Minibinder design against a cyclic nucleotide-binding domain protein

The target was a cyclic nucleotide-binding domain-containing protein from Hyphomicrobiales, possibly just one domain of it.

Target sequence: MTLERDIEVLRRVPLFADLPSEPLKLLAFSAEARYLGDRTTLFLQGDRADSSFVVVSGRIDLKRGTRLVASAPPGALIGEVALVIEAERPASAIAAGPSTVIEIRRQTFRRVLEEYPEVVRALQHRLAARLAALSPDLAAAANARSSREG

Starting binder, 91 residues: MTKEERRKRKKRLQIENLEILLKAQVEYELYPEEHKEEVLKILKEAMDDLSDDNFDEEKFEKMSPEEQDEVIDELEELKDKLSKQLKEVAQ

Predicted structure:
């Protein structure tokens, strides 16, 4: 696939959406395409994870045991936690029809973080958003303080 | 330590701190209920400290070697403090 097409796919991913062209090109250049037939297993629940996948075409079903818990369409990022930390896959990922994904390794993402401060800022913003989602009360209290003080 | 080595160590420590924060956020539900508010406070303070320490490259480049070492030491201390605090409230 072309580098331009891969960049467009990556830009649809929320984590990468606001990145400048240079780090996106590095991710796209380093990403590995995987072609999956129907019912092909991408990874199993319990597997040690050191990469994430972006769905380029097709659909990837996520299952815990036999139960379908999510379905990932084109543009979805599967297993984004593995880009940052070592973790086990919480679900199995199985192609639902012919599918293409691109694999981004944590080691590659780590290099991007080390070389491009804007990617570090993007990660910080996502982590801050995760924290705020855990504690709506802290967000409400902070807003009340800001109104009172200024 | 060379300027290049300082730059790389600073970035490595920033990333390591963010990794600890993500892990704690992902595993938030595993903390004892009586400590969950304390965990959120710990994470909030660490995120604020990291934002303050997230200097642009130009500012860090202009620092003396001693000032650069201070930044690196502060990031190392934050990592150690954060790790200890989260471990203690997990028990």
């Amino acid at each position: 696939m072309t580098l331009e097409r891969d960049i467009e796919v990556l830009r649809r991913v929320p984590l990468f959406a606001d990145l400048p062209s240079e780090p996106l090109k590095l991710l796209a250049f380093s990403a590995e395409a995987r072609y999956l037939g129907d019912r092909t297993t991408l990874f199993l629940q319990g597997d040690r994870a050191d990469s994430s996948f972006v769905v380029v075409s097709g659909r990837i079903d996520l299952k815990r045991g036999t139960r379908l818990v999510a379905s990932a369409p084109p543009g979805a990022l599967i297993g984004e936690v593995a880009l940052v930390i070592e973790a086990e896959r919480p679900a199995s990922a199985i192609a639902a029809g012919p599918s293409t994904v691109i694999e981004i390794r944590r080691q590659t993402f780590r290099r991007v973080l080390e070389e491009y401060p804007e990617v570090v800022r993007a990660l910080q913003h996502r982590l801050a958003a995760r924290l705020a989602a855990l504690s709506p009360d802290l967000a409400a209290a902070a807003n009340a303080r800001s109104s009172r003080e200024g | 330590m060379t300027k290049e080595e300082r730059r790389k160590r600073k970035k490595r420590l920033q990333i390591e701190n963010l990794e600890i924060l993500l892990k704690a956020q992902v595993e938030y539900e595993l903390y004892p209920e009586e400590h969950k508010e304390e965990v959120l406070k710990i994470l909030k303070e660490a995120m604020d400290d990291l934002s303050d320490d997230n200097f642009d490259e130009e500012k860090f480049e202009k620092m003396s070697p001693e000032e650069q070492d201070e930044v690196i030491d502060e990031l190392e201390e934050l990592k150690d403090k954060l790790s200890k605090q989260l471990k203690e409230v997990a028990q």

The site was mostly helical. Its hydrophobic residues, including V81, V84, I85, L113, L127, L131 and L134, lay among the charged or polar R110, E114, Q124 and R130. The starting binder met this surface mainly with helices 1 and 2. Every effect on binding reported here comes from calculations on predicted structures, not from an experiment.

Each trial was compared with the parent sequence, meaning the best design up to that point. Below, residues belong to the binder unless marked as the target's.

Trial 1. Q25L in helix 1 and L43V in helix 2 made the modelled interaction much weaker. Q25 had hydrogen-bonded to the backbone of target L127, which a leucine side chain cannot do, and L25 also lost target L134. V43 still touched target L131, but the binder shifted, and L18 and M47 left target L127. The missing hydrogen bond may have mattered, though the mutations were not tested separately.

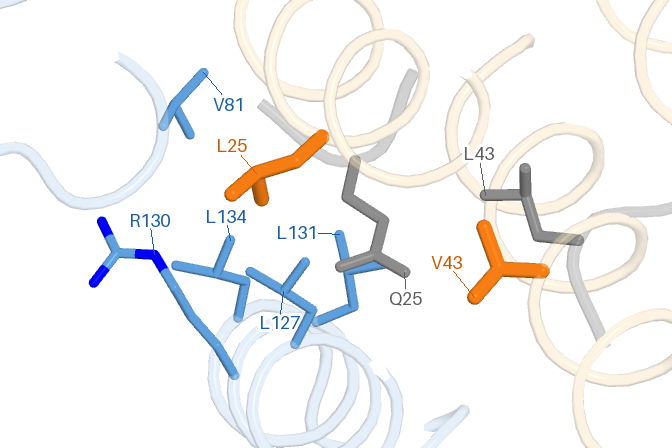
Q25L and L43V near target L127, R130, L131 and L134, with old side chains gray, new ones orange and target residues blue. Throughout, dashed lines are the polar contacts of just the one model drawn; the text counts only contacts that most of the models share.

Trial 2. With I15E and K23A, both in helix 1, the binder was predicted to bind far more weakly, and no reliable complex emerged. I15 had rested against target L113 and E114, and K23 against target I85. A carboxylate is plausibly a poor neighbor for a leucine and another acid, while alanine offers less reach than lysine.

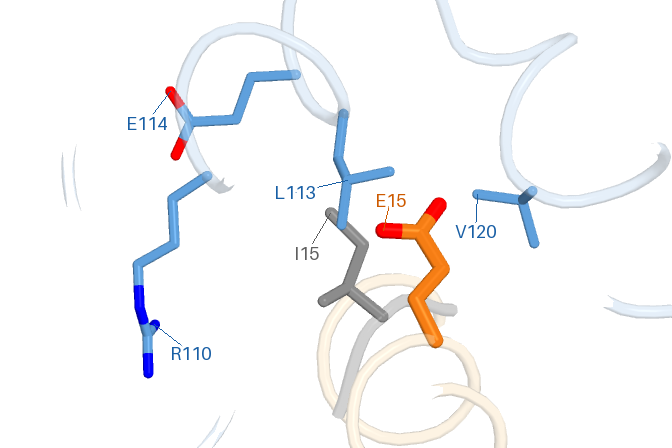
I15E with target R110, L113, E114 and V120.

Trial 3. E19W alone, in helix 1, greatly weakened the modelled interaction. E19 had formed a salt bridge with target R110 while touching target V84 and I85. Tryptophan reached target L83, F109 and L113, but the salt bridge disappeared, and both this position and L22 lost target I85. The added hydrophobic contact apparently could not replace what glutamate supplied.

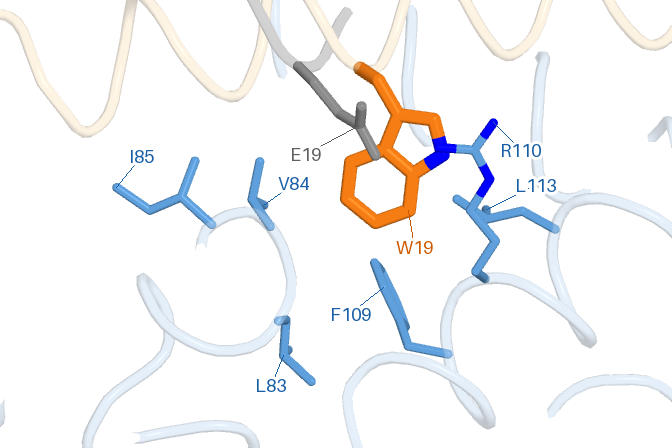
E19W among target L83, V84, I85, F109, R110 and L113.

Trial 4. L18K in helix 1 and E57R in helix 3 gave much weaker predicted binding, with the binder's placement uncertain. L18 had lain against target Q124 and L127, and E57 against target P117. Burying a lysine charge beside target L127 would probably be costly, although E57R may have contributed.

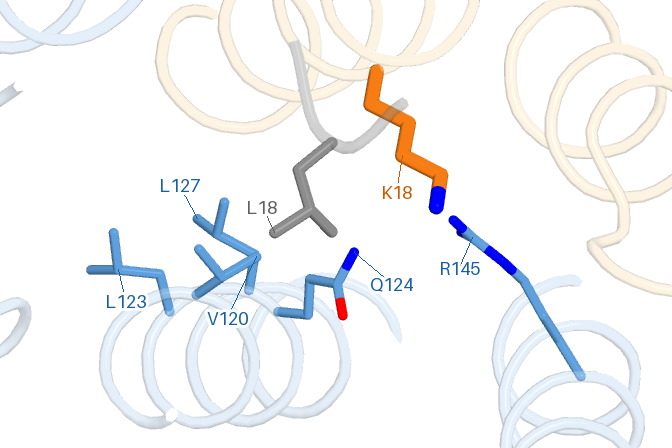
L18K with target V120, L123, Q124 and L127.

Trial 5. The modelled interaction became much weaker with E57I by itself. Glutamate had touched target P117, whereas isoleucine found no lasting partner. The binder moved, bringing S51 to target R145, parting L18 from target L127 and breaking the hydrogen bond from Q25 to that residue's backbone. This suggested that E57 helped position the binder from helix 3.

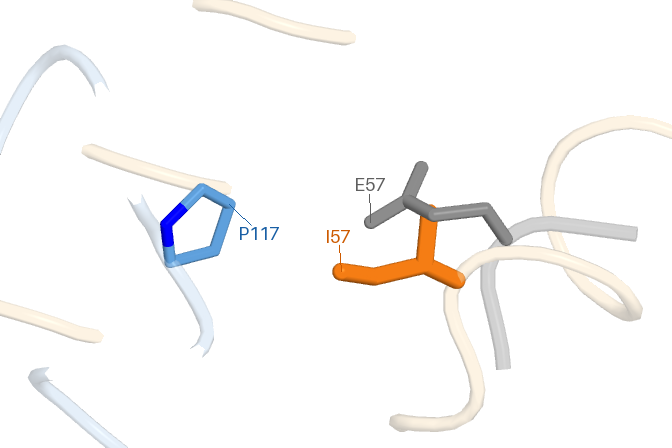
E57I and target P117, with the old binder superimposed on the new pose.

Trial 6. The helix 2 pair L43K and L50A was predicted to bind far more weakly and yielded no trustworthy arrangement. L43 had contacted target L131, while L50 only grazed target Q124. A charge facing the target leucine was one likely liability, but shortening L50 could also have hurt.

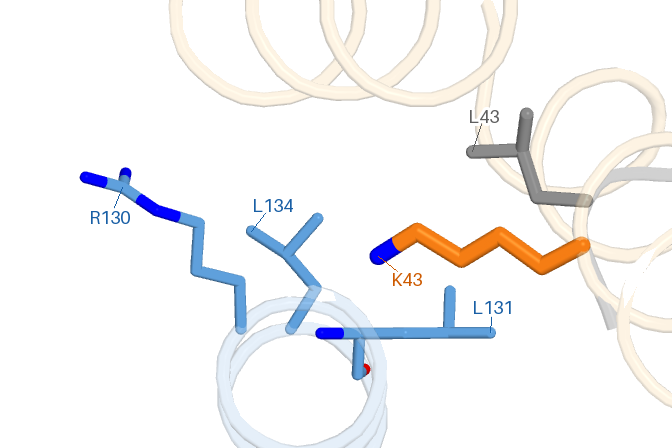
L43K near target R130, L131 and L134, with the variant superimposed on the earlier design's pose.

Trial 7. Combining I15H and L22F in helix 1 sharply weakened predicted binding and left the complex poorly defined. L22 had nestled among target V84, I85, L127 and R130, where a rigid phenyl ring may not fit. Histidine also put a more polar group where I15 had met target L113.

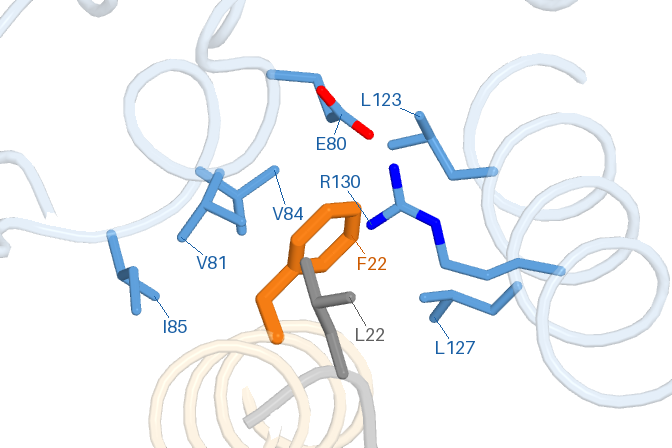
L22F amid target V81, V84, I85, L127 and R130.

Trial 8. After I15G and E19Y, the modelled interaction was far weaker, with no dependable binding geometry. Glycine removed the side chain that had met target L113 and E114, and it tends to destabilize helices. Tyrosine, like tryptophan in trial 3, lacked the charge to pair with target R110. Either could account for the loss.

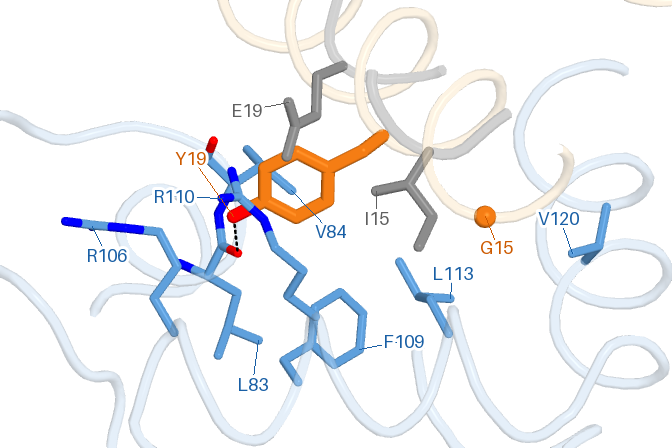
E19Y and I15G with target V84, F109, R110, L113 and V120.

Trial 9. A binder carrying K23E in helix 1 and L43Q in helix 2 was predicted to bind much more weakly. Both positions kept their partners, target I85 and L131 respectively, so the local contacts did not explain the result. Elsewhere, L18 lost target Q124 and L127, and Q25 lost its hydrogen bond to the target backbone. A new salt bridge between E29 and target R130 apparently did not compensate.

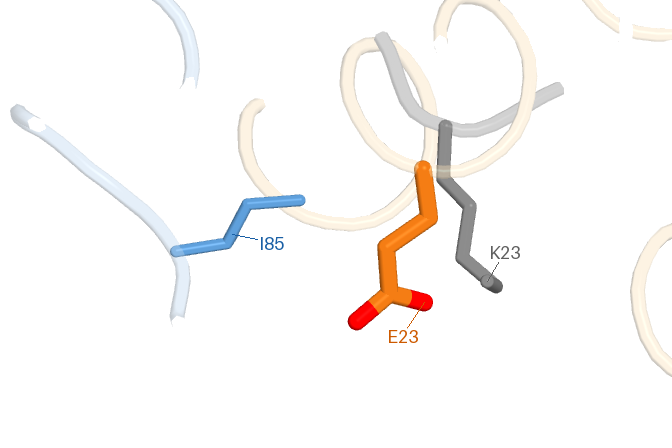
K23E beside target I85.

Trial 10. I15L together with L43R left the modelled interaction much weaker, and the binder could not be placed reliably. Leucine preserved the hydrophobic character facing target L113, though with different branching. Arginine brought a charge to the position facing target L131, as lysine had in trial 6, making it the likelier but unproven cause.

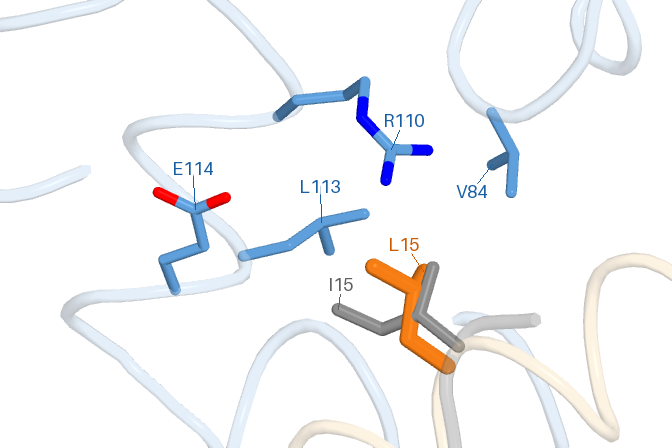
I15L with target V84, R110, L113 and E114.

Trial 11. With K44Q and S51N in helix 2, the binder was predicted to bind more tightly. Q44 kept lysine's contact with target L131 without the charge, and N51, like serine, only brushed target Q124. Salt bridges appeared from E29 to target R130 and from D56 to target R121, while M47 lost target Q124. The gain may have been indirect and could not be assigned to either mutation. Both entered the parent sequence, which until then had been the starting binder.

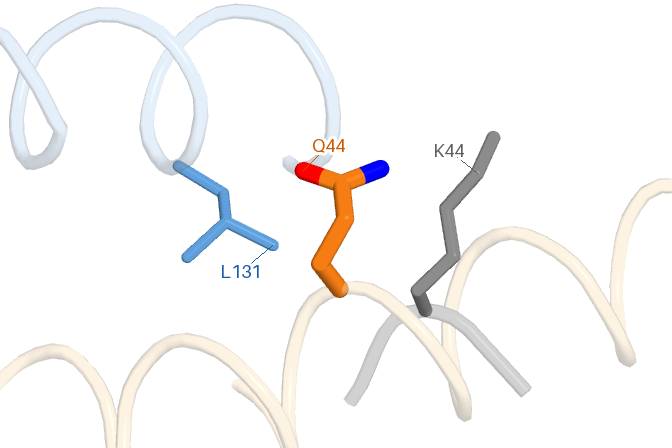
K44Q beside target L131.

Trial 12. L50A on its own made the modelled interaction far weaker. In the new parent sequence, L50 made a backbone hydrogen bond to target Q124, whereas alanine only skimmed target R121 and Q124. The binder shifted, E29 and L40 lost target L134, and Q44 lost target L131. The leucine's bulk probably helped seat helix 2, and it was retained.

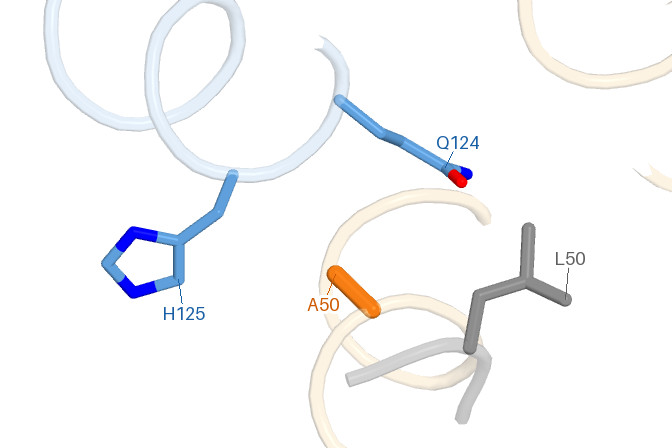
L50A near target Q124 and H125.

Trial 13. L43M on its own made the modelled interaction stronger. Methionine touched target L131 as leucine had, while Q25 gained a hydrogen bond to target R130 and M47 regained target Q124. A flexible, unbranched, nonpolar side chain may have let the neighbors settle better, a combination that valine, lysine, glutamine and arginine had not offered. M43 joined the parent sequence.

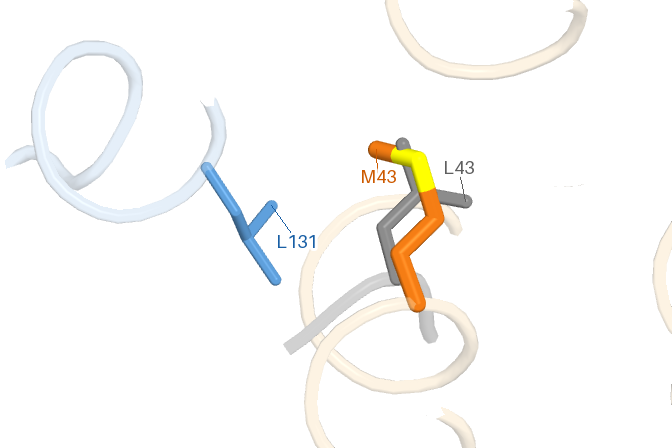
L43M beside target L131.

Trial 14. Predicted binding became much weaker with K11I in helix 1 and E77K in helix 4. K11 had hydrogen-bonded to the backbone of target E114 and touched target V120, while isoleucine met target P117 instead. Q25 lost its hydrogen bonds to target L127 and R130, and L22 lost target V81. Position 77 had no persistent target contact before or after, but an indirect effect of reversing its charge could not be excluded. Neither mutation was kept.

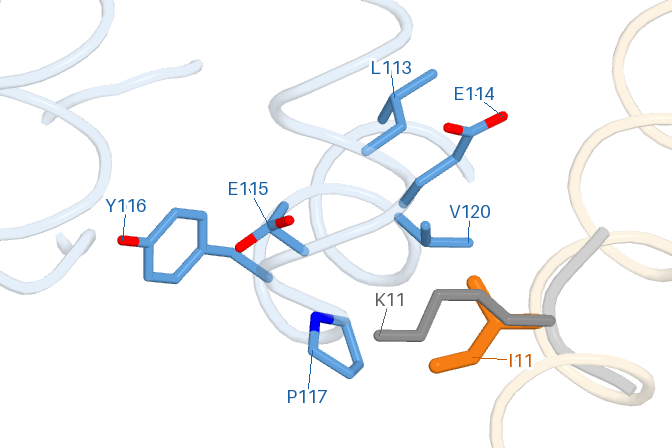
K11I with target E114, P117 and V120.

Trial 15. R12L and E29M, both in helix 1, greatly weakened the modelled interaction, and no credible complex was obtained. E29 had paired with target R130 and touched target L134, and methionine could not keep that salt bridge. R12 had no stable target partner, although leucine there may have left hydrophobic surface exposed. The parent sequence stayed unchanged.

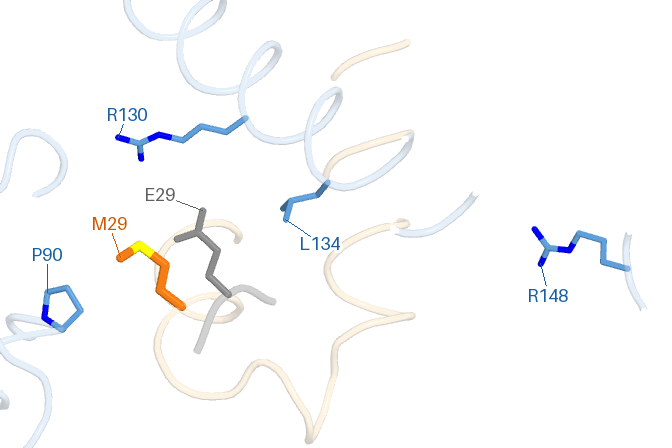
E29M with target P90, R130, L134 and R148.

Trial 16. The helix 1 pair K11L and L21I was predicted to bind more tightly. L11 traded lysine's contacts with target E114 and V120 for target P117, and I21 settled against target L127, which L21 had scarcely reached. R12 gained a salt bridge to target E114, I15 reached target R110, and N51 hydrogen-bonded to target Q124. Meanwhile, Q25 lost target L131, and E29 lost target R130 and L134. Because I11 had also reached target P117 in trial 14, that contact alone did not explain the gain. Both mutations were kept.

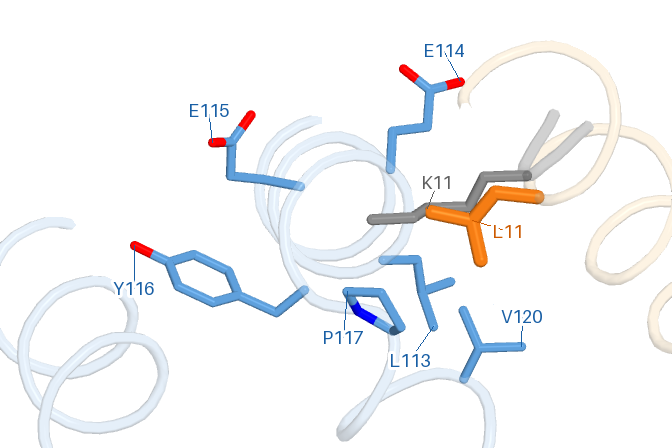
K11L with target E114, P117 and V120.

The best design came from trial 16 and carried K11L, L21I, L43M, K44Q and S51N. It was predicted to bind far more tightly than the starting binder, with a confidently modelled interface.

Final sequence: MTKEERRKRKLRLQIENLEIILKAQVEYELYPEEHKEEVLKIMQEAMDDLNDDNFDEEKFEKMSPEEQDEVIDELEELKDKLSKQLKEVAQ

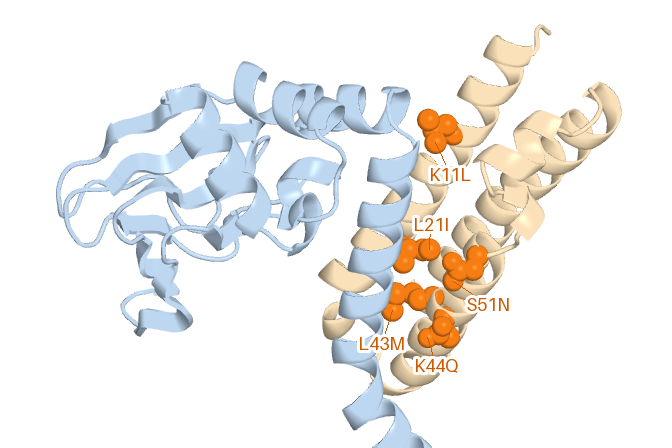
The whole final complex, with the target pale blue, the binder pale orange and side chains that differ from the start as orange spheres.

For this target, the predictions favor a largely aliphatic face across helices 1 and 2. On helix 1, I15 meets target L113, L18 and I21 meet target L127, and L22 lies among target V81, V84 and I85. On helix 2, L40, M43 and M47 cover target L134, L131 and L127 respectively. Polar residues complete the interface: E19 pairs with target R110, and Q25 hydrogen-bonds to target R130 and the backbone of target L127.

Single mutations give the clearest support to glutamate at 19 and 57, methionine at 43 and leucine at 50. L11 with I21, and Q44 with N51, were favored only as pairs. The salt bridge from E29 to target R130 was a poor guide, since it appeared in variants predicted to bind more weakly and was absent from the best design.

The predictions argue against an aromatic ring at 19, alanine at 50 and isoleucine at 57. Less directly, paired mutations warn against charge at 15, 18 or 43, a bulky ring at 22, and a side chain at 25 that cannot hydrogen-bond.